Biochemist: The target is a winged helix-turn-helix domain-containing protein from Bacteroidales: MMDREVIGLNAGLVWNALNNSEEKLTLKGLKKVTKLKDKELYAAIGWLSREDKISIEEVEGGDLLIGLI

The starting nanobody, numbered sequentially along its chain, is: QVQLVESGGALVQPGGSLRLSCAASGFTGDNSRERWYRQAPGKEREWVAGISHDSGRKSYEDSVEGRFTISRDDARNTVYLQMNSLKPEDTAVYYCTKTYYPIRPFSGDEYWGQGTQVTVSS

This is the structural model for those sequences.
Amino acid sequence: MMDREVIGLNAGLVWNALNNSEEKLTLKGLKKVTKLKDKELYAAIGWLSREDKISIEEVEGGDLLIGLI
Amino acid sequence: QVQLVESGGALVQPGGSLRLSCAASGFTGDNSRERWYRQAPGKEREWVAGISHDSGRKSYEDSVEGRFTISRDDARNTVYLQMNSLKPEDTAVYYCTKTYYPIRPFSGDEYWGQGTQVTVSS
């Protein structure tokens, strides 16, 4: 069950993955590094976006490119 | 616990340069990220630049990229914002922040300074 605590923990995983990367990551890249499933990853990204911690850009092919701000 | 103190804000003419400093005390974490924000009168606070402690990765808001440089001096526990080619639109109170996500967060710990005024006026 994905609840607030799980989403918050996953947001921390995503944030730290971005913070340790020398470049922005796509959703595919984040999924590989964090091993999160799609629903978990999108919820974590929403959390970080609400906290004003990330940039989100659409790239060719419909993927998202995520970076820390 | 953590205290951040900005300094270096001043009145300068367009085209001028300033270096802002953000001195930190009370924190020793190594997975942090430091950022600069600014807020002009009547506007929402906006992100300017960031630097990750471990990777050293820097990022900039589009309107300042190429003119502003963020850097860090670990020995002095200080983050800098070098601002070149300043424009009247850069006039704002500048704030530094420090973010750290511990192993079990609901959200990251976030610390803010009190701000330093930069005024660019001809």

Structural biologist: All the structures and binding effects we discuss are computed, not measured.

Biochemist: What does N31D/Y101W do in the binder?

Structural biologist: Asn31 in CDR1 and Tyr101 in CDR3 have no assignable partners, because the starting nanobody cannot be placed reliably on the target. Computed binding stays about level and the placement remains uncertain, so the start stays as our baseline.

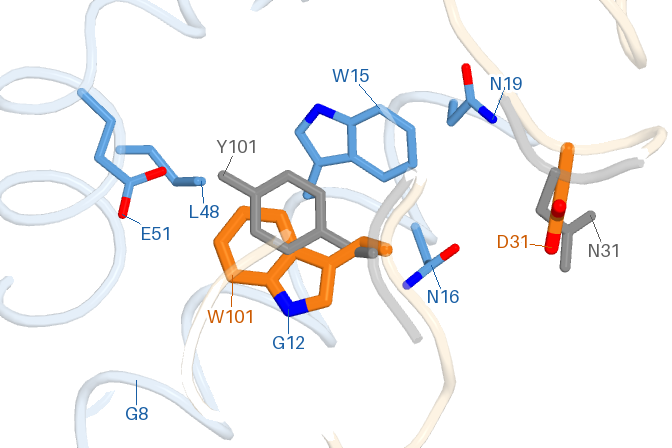
N31D/Y101W near target Trp15, Asn19 and Glu51, with old side chains gray, new ones orange and target residues blue. These views use one predicted model apiece and draw its polar contacts as dashes; the text goes by what most predictions agree on, which may be fewer bonds.

Biochemist: And Y101F alone?

Structural biologist: This removes the hydroxyl from Tyr101, whose partners are undefined here. The design comes out behind in the prediction, with no dependable structure to explain why.

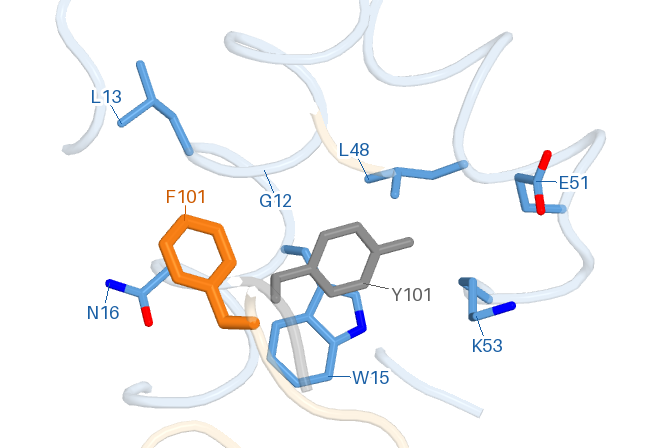
Y101F near target Trp15, Leu48 and Glu51.

Biochemist: What about D54R/R104H?

Structural biologist: Asp54 in CDR2 and Arg104 in CDR3 likewise lack defined partners. The pair is predicted to stabilize the complex and becomes the baseline. The binder now settles into place, with Arg54 hydrogen-bonding to target Asn20 and His104 making no lasting contact. Arginine's reach may help, but neither substitution can be credited alone.

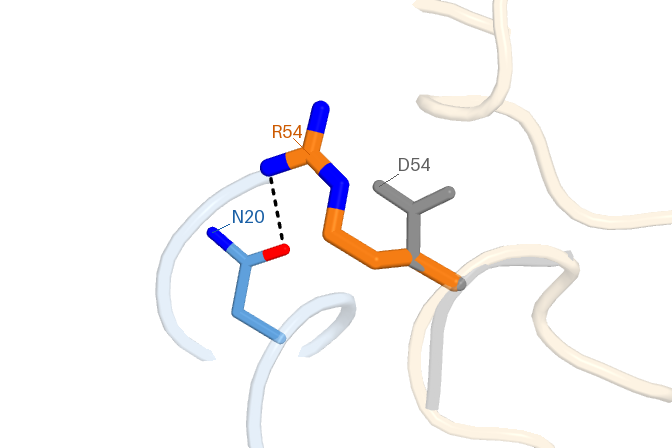
D54R beside target Asn20.

Biochemist: How does S59Y fare on that background?

Structural biologist: Ser59 in CDR2 grazes target Leu68 and Ile69. Computed binding goes down sharply, and the placement becomes uncertain. There may be no room for a ring there.

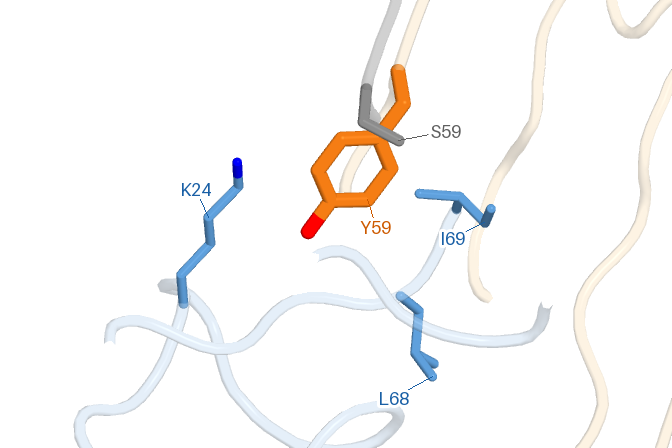
S59Y near target Lys24, Leu68 and Ile69.

Biochemist: What happens with R33M?

Structural biologist: Arg33 in CDR1 rests against target Trp15 and Leu68 and hydrogen-bonds to the backbone of Leu68 and Ile69. The substitution is predicted to destabilize the complex greatly, leaving no reliable arrangement. Methionine is long and flexible but cannot donate those bonds, which probably matters.

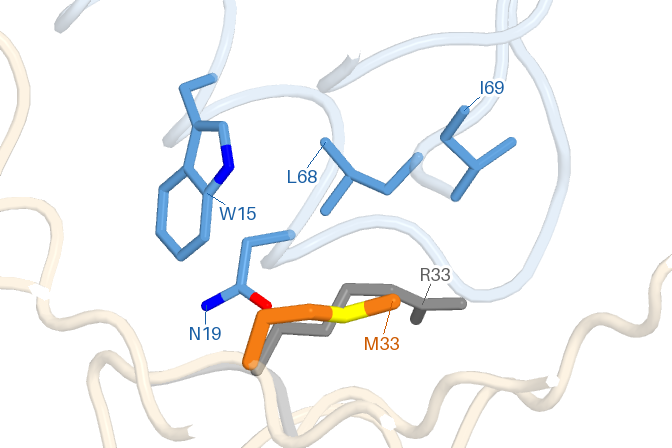
R33M near target Trp15, Leu68 and Ile69.

Biochemist: And I103P?

Structural biologist: Ile103 in CDR3 only brushes target Leu9. The substitution is computed to be favorable and joins the baseline. Proline touches Leu9 just as lightly, but binder Pro105 now meets target Glu5, and binder Ser107 hydrogen-bonds to target Glu51. Binder Phe106 leaves Glu5, and binder Arg57 loses its bond to the backbone of target Glu22. Proline may stiffen the loop in a useful shape.

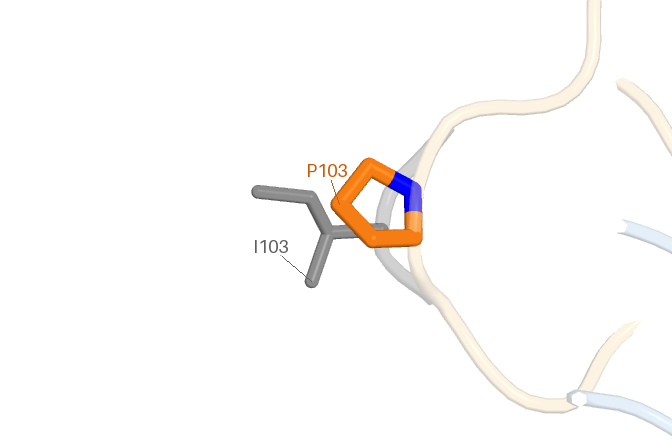
I103P, with no target residue close enough to be drawn.

Biochemist: What does R57F do?

Structural biologist: Arg57 in CDR2 lies against target Glu22 and Glu23 and hydrogen-bonds to the Leu68 backbone. The modelled interaction gets stronger, making this the baseline. Phe57 covers both glutamates and target Lys24. Binder Ser59 now bonds to the Leu68 backbone, while binder Ser52 and Ser55 settle against target Asn19 and Ser21, respectively. Charged side chains have nonpolar stems, which may explain why a ring suits this loop.

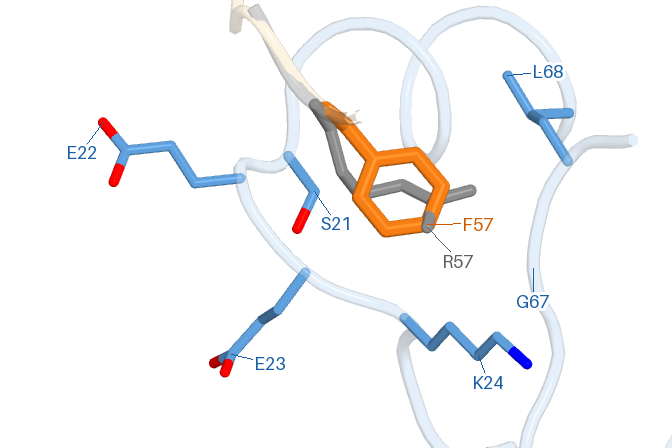
R57F near target Glu22, Glu23, Lys24 and Leu68.

Biochemist: How about F106D?

Structural biologist: Phe106 in CDR3 skims target Arg4 and Trp47. Computed binding goes down. Aspartate finds no stable partner despite the nearby arginine, and the hydrogen bonds from binder Pro105 to target Arg4 and binder Ser107 to target Glu51 disappear. The ring may help position its neighbors.

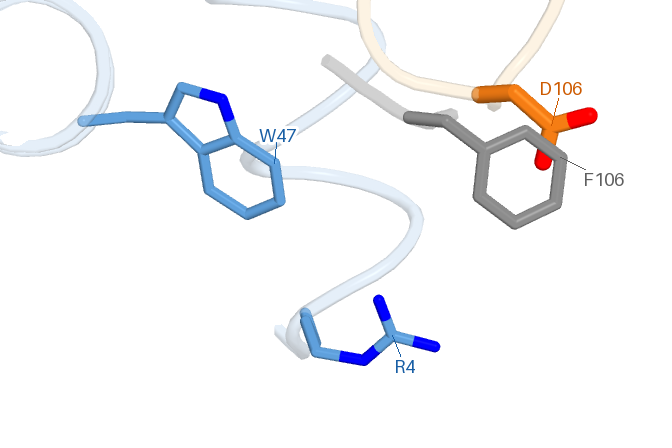
F106D near target Arg4 and Trp47.

Biochemist: And R33D/S107N together?

Structural biologist: Arg33 holds target Trp15, Leu68 and Ile69, while Ser107 bonds to target Glu51. This design comes out far behind in the prediction and has no trustworthy placement. Losing arginine could suffice, given R33M, but the two effects are not separated.

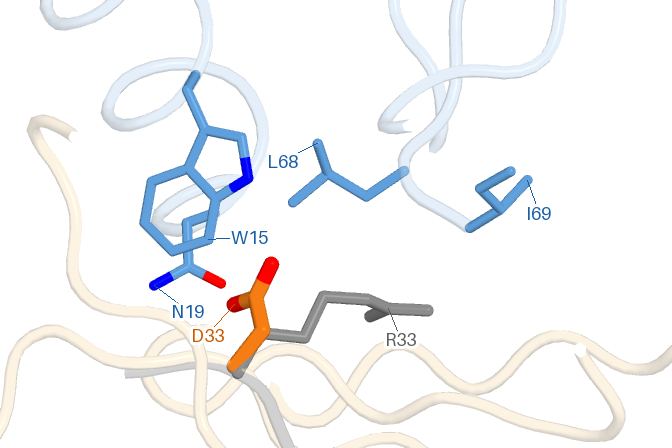
R33D laid onto the earlier design's pose, near target Trp15, Leu68 and Ile69.

Biochemist: What about N31F/Y100F?

Structural biologist: The Asn31 backbone hydrogen-bonds to target Asn19, and Tyr100 in CDR3 grazes target Trp15. The modelled interaction gets much weaker. Neither phenylalanine keeps a contact. Binder Ser32 reaches Trp15, but binder Arg35, Arg54 and Tyr101 lose contacts with target Lys53, Asn20 and Gly12, respectively. That suggests a broad shift, which either substitution could cause.

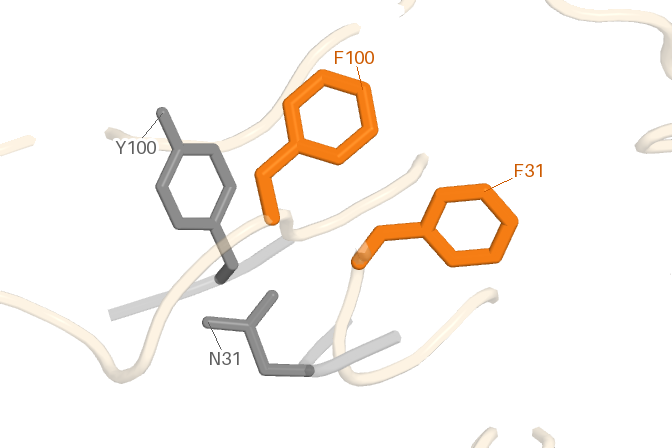
N31F/Y100F with the old binder laid onto the new pose and no target residue close enough to be drawn.

Biochemist: How does S32Y fare?

Structural biologist: Ser32 in CDR1 also bonds to target Asn19 through its backbone. The substitution is computed to be unfavorable. Tyrosine merely brushes Asn19, and binder Pro105 and Ser107 lose their hydrogen bonds, although binder Arg35 and Phe106 gain contacts. The added bulk may nudge the binder out of position.

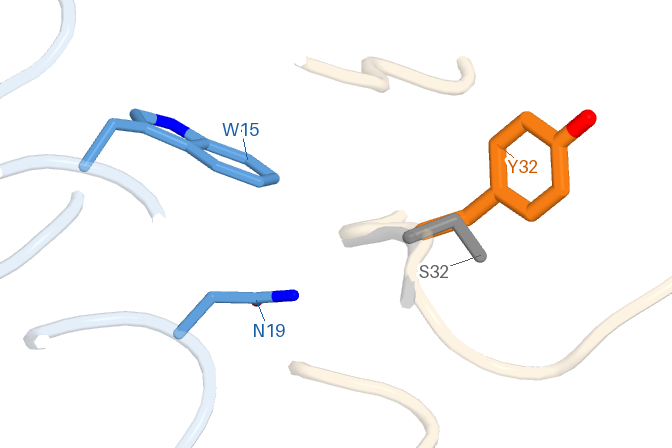
S32Y near target Trp15 and Asn19.

Biochemist: What does Y101F do on the present baseline?

Structural biologist: Here Tyr101 nestles against target Gly12, Trp15 and Leu48, hydrogen-bonding to Glu51 and, through its backbone, to Asn16. Computed binding goes down. Phenylalanine keeps only Trp15, and contacts rearrange in CDR1 and CDR3. The hydroxyl probably fixes the ring in place by bonding to Glu51.

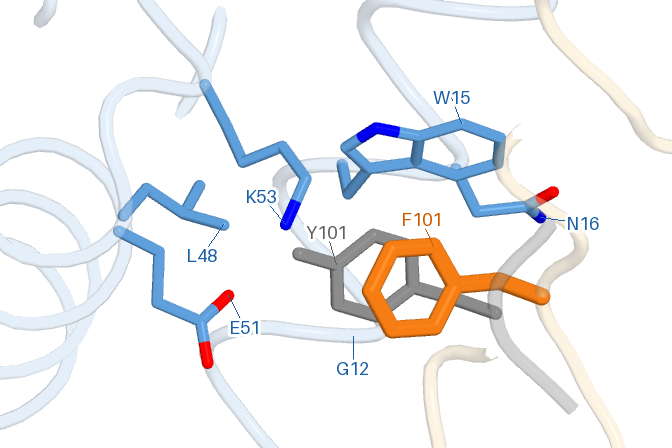
Y101F near target Gly12, Trp15, Asn16, Leu48 and Glu51.

Biochemist: And R33N?

Structural biologist: Arg33 spans target Trp15 and the backbone of Leu68 and Ile69. The substitution is computed to be highly unfavorable, with no clear binding arrangement. Asparagine can donate hydrogen bonds, but it lacks the reach and charge this site seems to need.

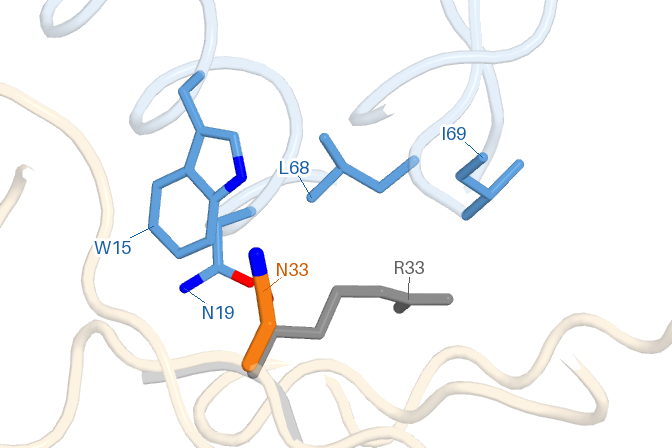
R33N laid onto the earlier design's pose, near target Trp15, Leu68 and Ile69.

Biochemist: What happens with S107T?

Structural biologist: Ser107 hydrogen-bonds to target Glu51. The modelled interaction gets weaker. Threonine retains a hydroxyl yet only skims target Glu51 and Trp47, and binder Pro105 loses its hold on target Arg4, Glu5 and Leu9. The extra methyl may disturb the loop's fit.

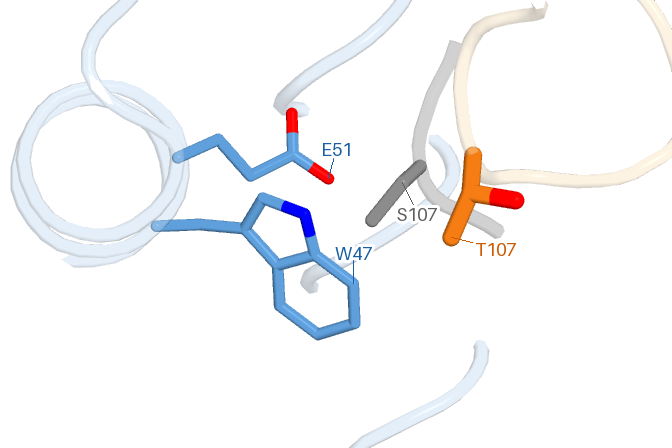
S107T near target Trp47 and Glu51.

Biochemist: How about R33I?

Structural biologist: Arg33 combines packing against target Trp15 and Leu68 with bonds to the target's C-terminal backbone. Computed binding goes down steeply, and the binder can no longer be placed with confidence. As with methionine, hydrophobic bulk apparently cannot replace those polar contacts.

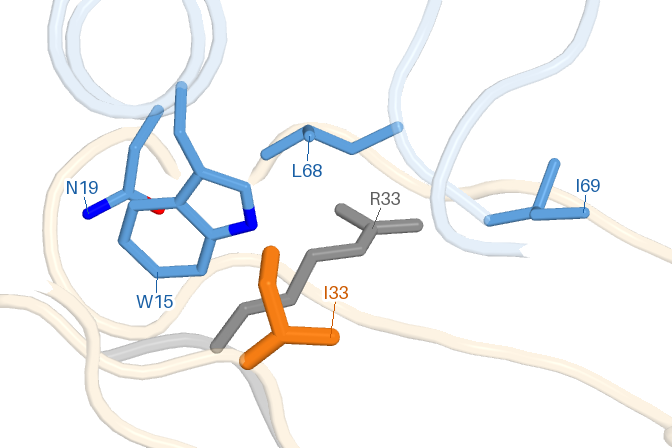
R33I near target Trp15, Leu68 and Ile69.

Biochemist: And F106Y?

Structural biologist: Phe106 lightly contacts target Arg4 and Trp47. The prediction is essentially unchanged, so the baseline stays. Tyrosine grazes target Gly8 and Trp47, suggesting that either ring serves and the hydroxyl adds little.

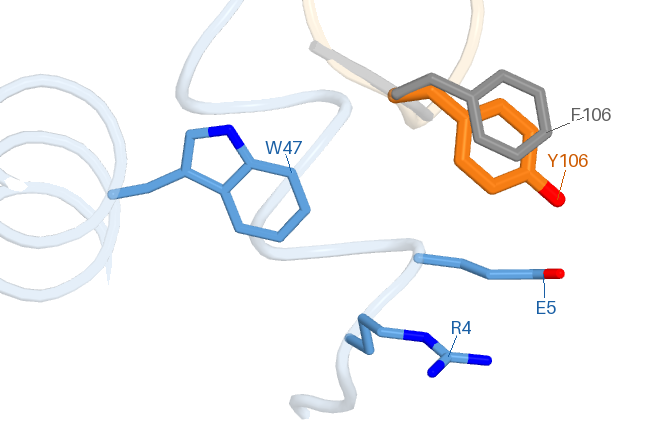
F106Y near target Arg4, Glu5 and Trp47.

Biochemist: What does H104F do?

Structural biologist: His104 just reaches target Gly8 and Leu9 in this baseline. The substitution is predicted to destabilize the complex. Phenylalanine brushes only Leu9. Binder Phe106 takes over target Glu5 and Leu9 from binder Pro105, which also loses its bond to target Arg4, so the loop may sit less well.

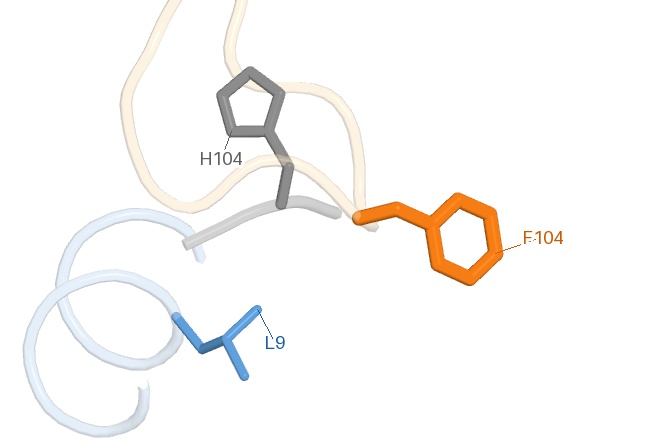
H104F beside target Leu9.

Biochemist: And Y101N?

Structural biologist: Tyr101 engages target Gly12, Trp15, Asn16, Leu48 and Glu51. The design comes out far behind in the prediction. Asparagine holds none of them, and binder Arg35 and Pro105 also lose contacts, while binder Asn31 rearranges its bonds. Set beside the milder Y101F result, this suggests the ring matters as well as the hydroxyl.

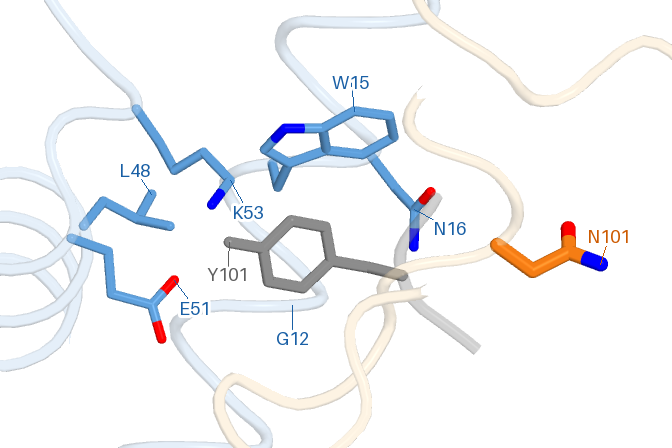
Y101N near target Gly12, Trp15, Leu48 and Glu51.

Biochemist: Which design ranks best overall?

Structural biologist: The one carrying D54R/R57F/I103P/R104H, which is far ahead of the start in the prediction: QVQLVESGGALVQPGGSLRLSCAASGFTGDNSRERWYRQAPGKEREWVAGISHRSGFKSYEDSVEGRFTISRDDARNTVYLQMNSLKPEDTAVYYCTKTYYPPHPFSGDEYWGQGTQVTVSS

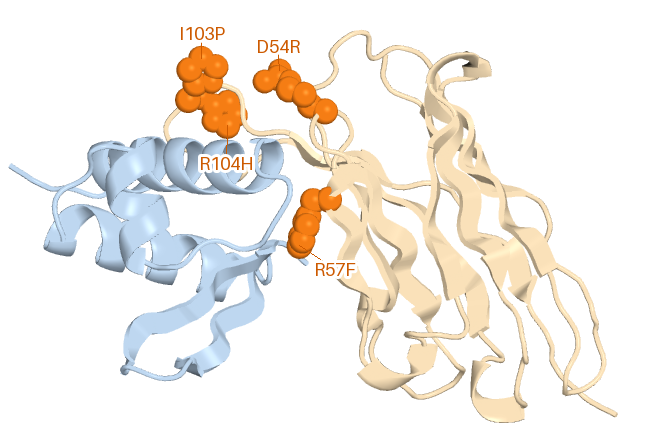
The whole final complex, with the target pale blue, the binder pale orange and side chains that differ from the start as orange spheres.

Biochemist: So what does this target want from a binder?

Structural biologist: The predictions favor two binder anchors around target Trp15: Arg33, a long, charged donor that reaches the backbone of target Leu68 and Ile69, and Tyr101, whose ring lies against the helices while its hydroxyl meets target Glu51.

In CDR2 they favor phenylalanine at 57 against the target's Glu22 to Lys24 loop, and a small serine at 59. Binder Arg54, bonding to target Asn20, is favored in combination with His104. In CDR3 they favor proline at 103, an aromatic ring at 106 and serine at 107, which seem to keep binder Pro105 against the target's first helix.

They disfavor replacing either anchor, adding bulk at binder positions 32, 59 or 107, and placing phenylalanine at 104 or at 31 and 100 together. Even lightly touching residues deserve care, since changing them can shift the modelled contacts of their neighbors.